Side-chain swaps in a minibinder against ZapA

The starting design is a 93-residue helical minibinder that lays its third and fourth helices along a helical stretch of its target, the cell division protein ZapA from Alphaproteobacteria. All structures and binding outcomes described here are computed predictions, and none comes from an assay.

Target sequence: MPEVDIIINNREHKIACSEGEENRVKELANLLNEEVSNIANTIGQIGDVKLMVLAAITILDKNQDILDEAVKNIDDSTKKLEKIFNIIDKQ

Starting design: SYIIRRMVRAARSFLRRARRAVRQGDDSAYLAAAQDLVSDLERTLRDAPPDLVELTETVLTVAQAAAKLKTSDKDFLRKFFNFFDAFLKKMGN

A model of the two together, with the target as the first chain:
């Protein structure tokens, strides 16, 4: 299995990955490191494990916010479409 | 109307391509289909007469939201596919 070197909170990690996934793993690690760094700058160096747990929760929460917004947009747009259909039917 | 026919054609193409991408788990093909729909609807909005602006904007808004999804977001994808199915049922002659 190929391994990639990643940096999280200024520490190097070696992560095994599937062949052909090395660049994807590095990209995801950079995103994780950005979130870890943001948290460390806000609350301090409280330990790598705690920082990574908080970063993971934050990333998952942001992803859920994106999905929640998409559902709200579809619900709002469905109501608009229904109103438009009613106008067309009356004509 | 020519504007409605453009939207119907774009939505049909999107549904065919997006459903195939979801069955195959192909996020790249899904994103390409959604981005093509967004581009088609943006052009359509520029040409839309005033009485079709709100309809076109409504469909574009949904297409833009659909472009943020992955093939693994199946419950959310079903909601978006239902929207386009309803649009096609009403507007697709």
């Amino acid at each position: 299995m190929p391994e990639v070197d990643i940096i999280i909170n200024n520490r190097e990690h070696k992560i095994a990955c599937s062949e052909g996934e090395e660049n994807r793993v590095k990209e995801l690690a950079n995103l994780l490191n950005e979130e870890v760094s943001n948290i460390a700058n806000t609350i301090g160096q409280i330990g790598d494990v705690k920082l990574m747990v908080l970063a993971a929760i934050t990333i998952l929460d942001k992803n859920q916010d994106i999905l929640d917004e998409a559902v709200k947009n579809i619900d709002d747009s469905t109501k608009k479409l229904e109103k438009i259909f009613n106008i067309i039917d009356k004509q | 109307s020519y504007i409605i026919r453009r939207m119907v054609r774009a939505a049909r193409s999107f549904l065919r391509r997006a459903r195939r991408a979801v069955r195959q788990g192909d996020d790249s093909a899904y994103l390409a289909a959604a981005q093509d729909l967004v581009s088609d609807l943006e052009r359509t909005l520029r040409d839309a007469p005033p009485d079709l602006v709100e309809l076109t904007e409504t469909v574009l808004t949904v297409a833009q939201a659909a472009a943020k999804l992955k093939t693994s977001d199946k419950d959310f994808l079903r909601k978006f596919f239902n929207f386009f199915d309803a649009f096609l049922k009403k507007m697709g002659n």

On the binder's helix 3, E54 and L55 rest against target I84, T58 against target S77, V62 against target I74 and A65 against target A70. Helix 4 presents a row of phenylalanines: F76 meets target L67 and V71, F80 meets target A70 and I74, F83 spans target I74, S77, T78 and L81, and F87 also reaches L81. Further along, binder M91 covers target F85 and I88, while binder K90 leans on F85 and forms a salt bridge with target D89. Each mutant is made from, and compared with, the best design so far, called the template. Swaps always refer to binder positions.

1. The swap E54→N, in helix 3, leaves predicted binding about the same. Asparagine is shorter than glutamate and carries no charge, yet it lies against target I84 as glutamate does. The negative charge therefore seems to contribute little here. The starting design remains the template.

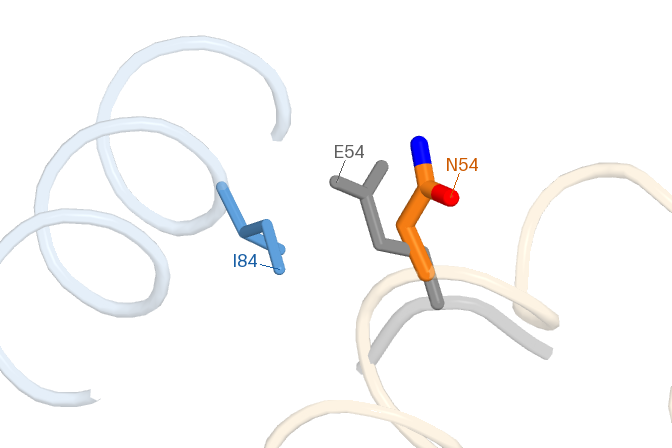
E54→N beside target I84, with the old side chain in gray, the new one in orange and the target residue in blue. In every panel, a dashed line is a polar contact in that particular model; the text follows the consensus of the predictions, so the two can differ.

2. With E54→M, the mutant scores level with the template. Methionine keeps the contact with target I84, and on helix 4 binder K79 comes to rest on target I74. A flexible nonpolar chain is a natural partner for isoleucine, but the match brings no evident advantage, and E54 stays.

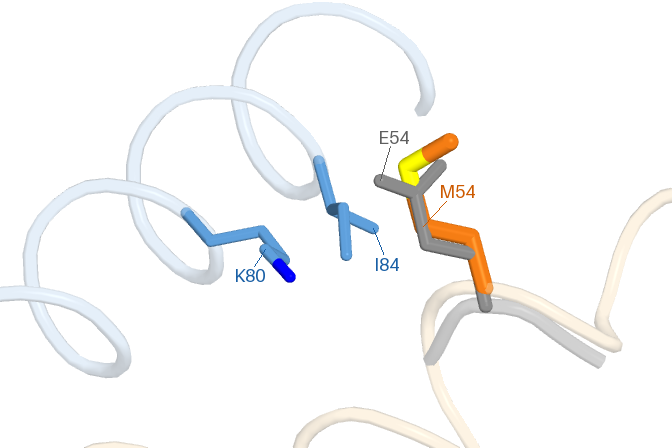
E54→M with target K80 and I84.

3. The helix 4 pair A86→L and F87→R underperforms in silico. In the template, A86 only grazes target F85, and F87 sits against target L81. The mutant cannot be placed reliably on the target, so its contacts are unknown. A charge beside leucine could be unfavorable, as could extra bulk at position 86, but the two effects cannot be separated. Neither swap is kept.

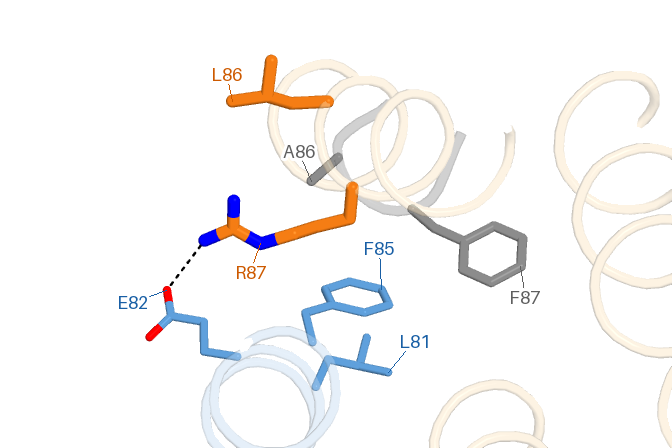
A86→L and F87→R with target L81, E82 and F85.

4. Combining E54→D with L55→R in helix 3 gives a predicted loss. Both original residues lie against target I84, and the mutant has no dependable modelled arrangement. Since position 54 tolerates other side chains, suspicion falls on trading a nonpolar leucine for a charged arginine, although neither swap is tested alone. The template is unchanged.

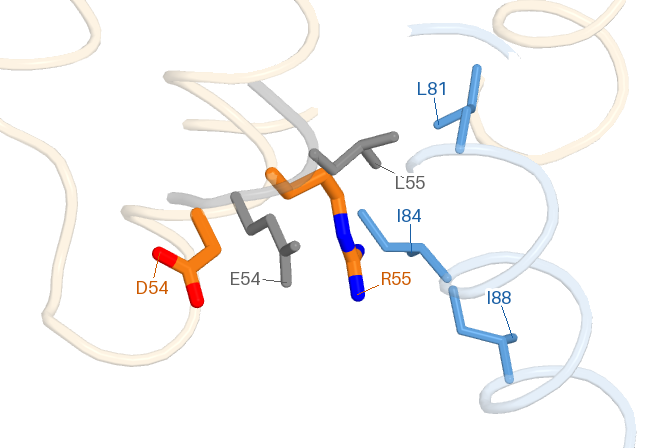
E54→D and L55→R with target L81, I84 and I88.

5. After V59→L in helix 3, the modelled interaction gets stronger. Valine makes no consistent contact with the target, whereas leucine, longer by a carbon, just reaches target L81. Elsewhere, binder K79 gains contact with target I74, and binder F87 eases away from L81. So light a new touch hardly explains the result, and leucine may also adjust how the binder's helices fit together. This mutant becomes the template.

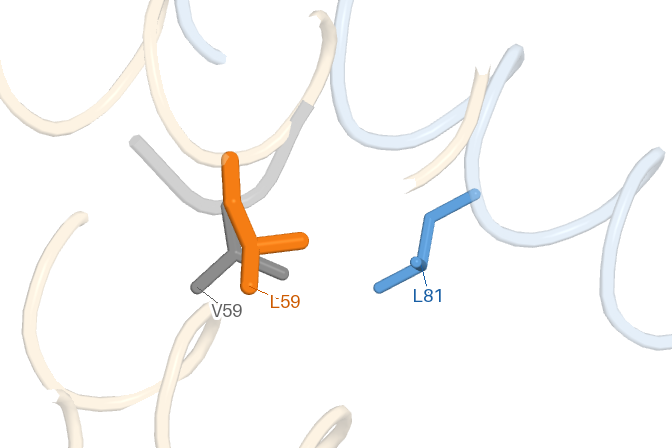
V59→L beside target L81.

6. The mutant carrying L59→M in helix 3 and D73→V in the loop before helix 4 scores below the template. Methionine loses leucine's light touch on target L81, and valine gives up the contact that aspartate makes with target L67. Binder F80 also parts from target A70, and binder M91 from target I88. The interface appears to loosen at both ends, though neither swap can be blamed alone. L59 and D73 are retained.

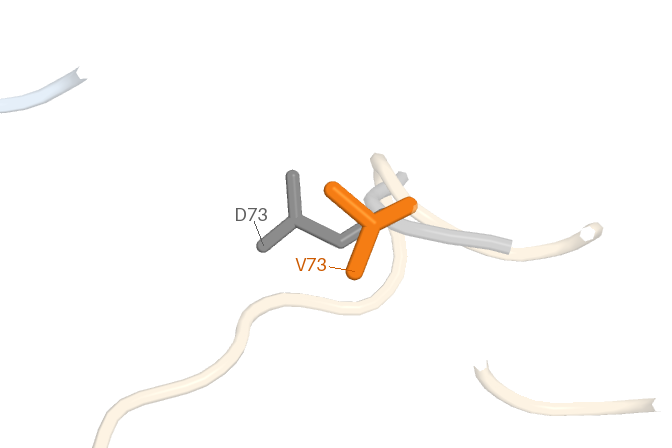
D73→V, with the old binder laid onto the new pose and no target residue near enough to be drawn.

7. For F80→V, in helix 4, the predicted effect is positive. Phenylalanine contacts target A70 and I74, while the smaller valine keeps only I74. Helix 3 meanwhile engages more fully, with binder E54 meeting target K80, T61 meeting target N73 and A65 settling on target A70. Binder K79 and F83 both let go of I74. A plausible reading is that the ring props the partners apart, and a compact side chain lets helix 3 move in. V80 joins L59 in the template.

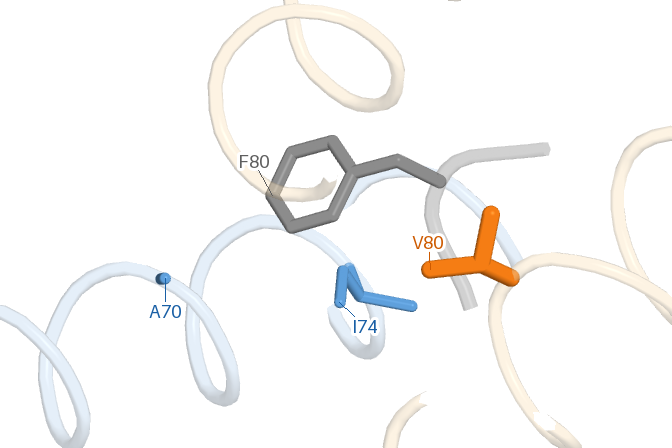
F80→V with target A70 and I74.

8. E54→I makes no appreciable difference in silico. Glutamate in this template contacts target K80 and I84, and isoleucine holds on to I84 alone. Any benefit from a more hydrophobic side chain may be offset by the lost lysine contact, or the position may simply matter little. The swap is not carried forward.

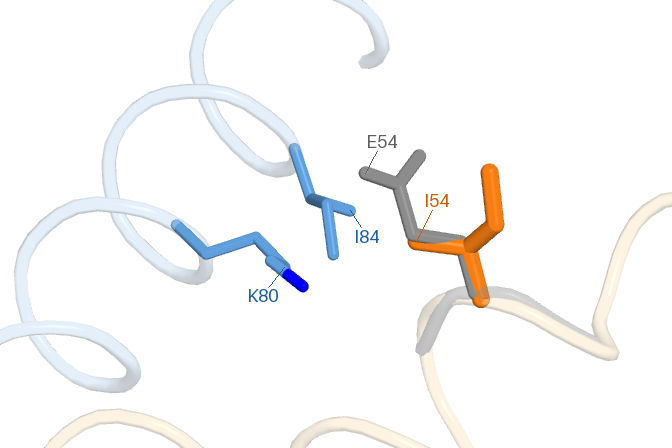
E54→I with target K80 and I84.

9. The predicted effect of A65→W, in helix 3, is neutral. Alanine sits against target A70 and I74, whereas tryptophan spreads over target E69, A70 and N73. In the binder's loop, L69 gains target L67 and A70, and D73 gains L67. In exchange, binder T61 leaves target N73, and binder K68 leaves target I66 and A70. The large ring seems to redistribute contact without improving the fit, so A65 stays.

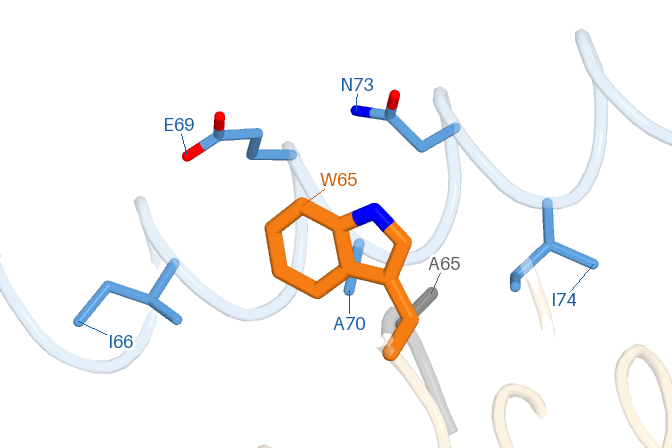
A65→W among target I66, E69, A70, N73 and I74.

10. With F76→M in helix 4, the modelled interaction holds steady. Phenylalanine lies across target L67 and V71, but methionine retains only V71, and binder K68 loses its contact with target A70. That these losses carry no clear cost suggests that an aromatic ring is dispensable here. The template stays as it is.

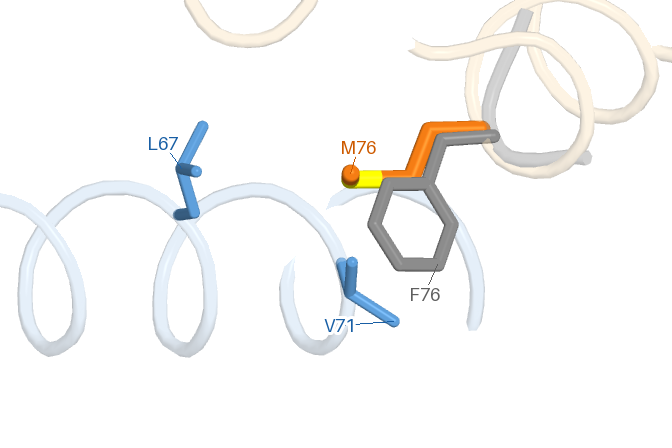
F76→M with target L67 and V71.

11. The double mutant E54→V and F87→I scores on a par with the template. On helix 3, valine only brushes target K80 and I84, both of which glutamate contacts more fully. On helix 4, isoleucine sits against target L81, where phenylalanine now merely skims L81 and F85. Binder M91 also loses target I88. These changes may cancel or may each be unimportant, and neither swap is adopted.

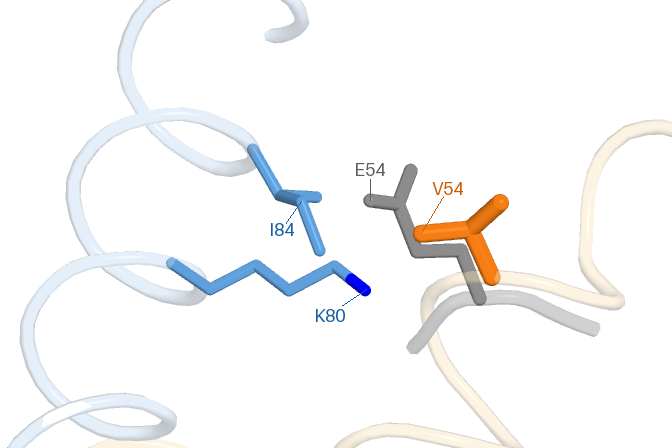
E54→V with target K80 and I84.

12. Pairing L69→I in the loop with V80→A in helix 4 yields neither a predicted gain nor a loss. Isoleucine, like leucine, lies at the edge of contact with target L67 and I74. Alanine reaches I74 only faintly, where valine rests against it. Position 80 thus appears to accept a very small side chain, at least alongside I69. The template keeps L69 and V80.

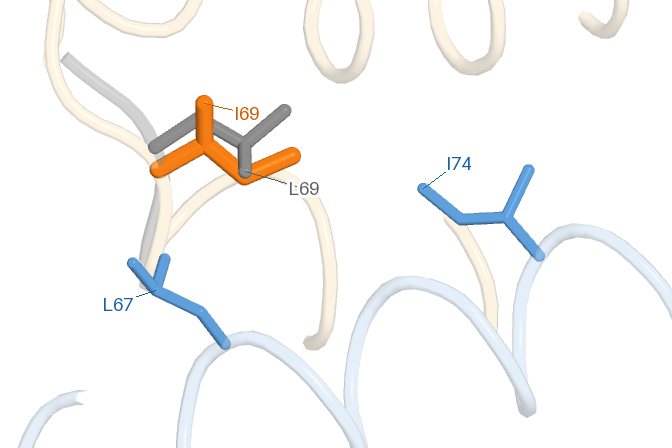
L69→I with target L67 and I74.

13. When K79→Y is made in helix 4, the modelled interaction gets weaker. Lysine forms a salt bridge with target D75. Tyrosine, lacking the positive charge, lies against target I74 instead, and binder K68 loses target A70. The likely inference is that the charge pair is worth more than the added nonpolar contact. K79 is retained.

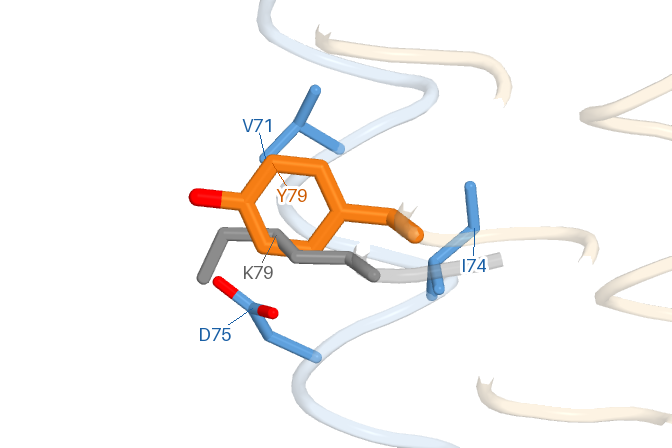
K79→Y with target V71, I74 and D75.

14. A mutant combining L69→I in the loop with F76→A in helix 4 outperforms the template in silico. Isoleucine adds a faint touch on target A70 to those leucine makes on target L67 and I74. Alanine only skims target L67, V71 and I74, whereas phenylalanine rests on L67 and V71. Binder D73 now meets target L67 and binder K79 lies against target D75, while binder T61 and K68 lose target N73 and A70, respectively. Removing the ring may let its neighbors approach, but neither swap is tested alone, so the credit belongs to the pair. Both enter the template.

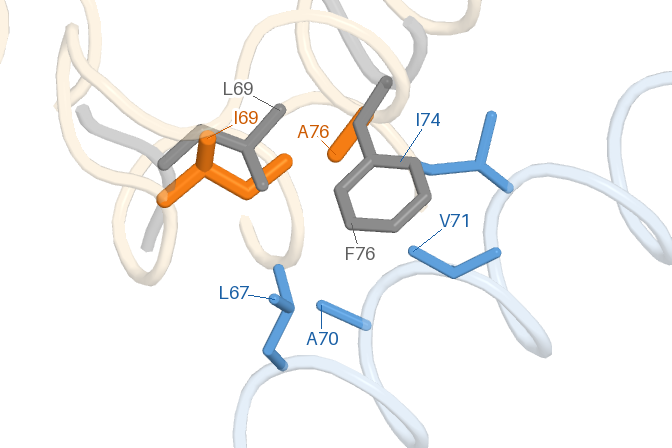
L69→I and F76→A with target L67, A70, V71 and I74.

15. K79→R leaves the modelled interaction essentially unchanged. Lysine lies along target V71 and D75 and forms a salt bridge with the latter. Arginine preserves both the V71 contact and the bridge. Taken with the tyrosine mutant, this suggests that a positive charge matters more than the group that carries it. The template keeps lysine.

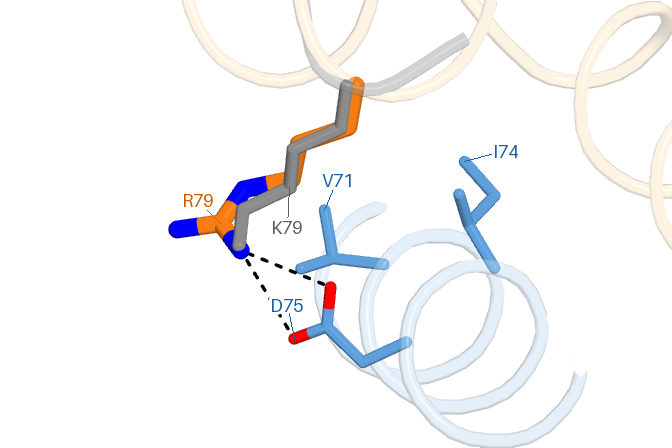
K79→R with target V71, I74 and D75.

16. The A65→S mutant matches the template in silico. Serine occupies the same place on helix 3, against target A70 and I74, and its small hydroxyl group seems to be accommodated without benefit or penalty. Alanine is retained.

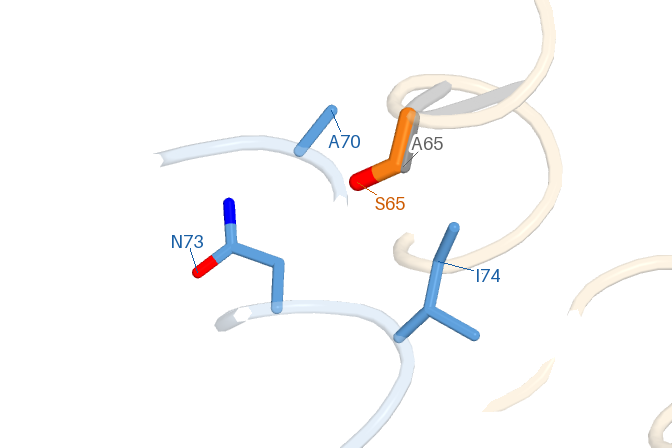
A65→S with target A70, N73 and I74.

The best design overall is mutant 14, which carries V59→L, L69→I, F76→A and F80→V. It scores far above the starting design in predicted binding, and its interface is modelled with confidence.

Final design: SYIIRRMVRAARSFLRRARRAVRQGDDSAYLAAAQDLVSDLERTLRDAPPDLVELTETLLTVAQAAAKIKTSDKDALRKVFNFFDAFLKKMGN

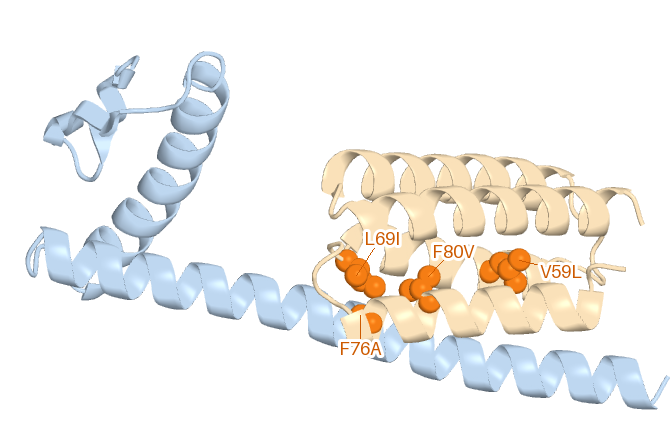
The whole final complex, with the target in pale blue, the binder in pale orange and the side chains that differ from the start as orange spheres.

Against ZapA, the predictions favor a binder that covers the largely nonpolar helical face running from target I66 to I88. On helix 3, this means leucine at 55 against target I84, threonine at 58 against target S77 and valine at 62 against target I74, with leucine preferred to valine at 59. On helix 4, F83 covers target S77, T78 and L81, and M91 covers target F85 and I88. Binder positions 58, 62, 83 and 91 are never varied, so their roles rest on modelled contacts alone.

Opposite target L67 to I74, the predictions favor compact side chains on helix 4: valine over phenylalanine at binder position 80, and alanine at 76 together with isoleucine at 69 in the loop. Binder K68 and D73 border this patch, against target I66 and L67. Positive charges suit the target's flanking aspartates, with lysine or arginine at binder position 79 facing D75 and the unvaried binder K90 facing D89. Binder positions 54 and 65 accept varied side chains without predicted gain.

The predictions argue against replacing the charge at binder position 79 with tyrosine, and against the paired swaps that put arginine at 55 or 87, facing the nonpolar surface. They also disfavor methionine at 59 combined with valine at 73. Overall, they favor a close nonpolar fit without excess bulk, with complementary charges along its edge.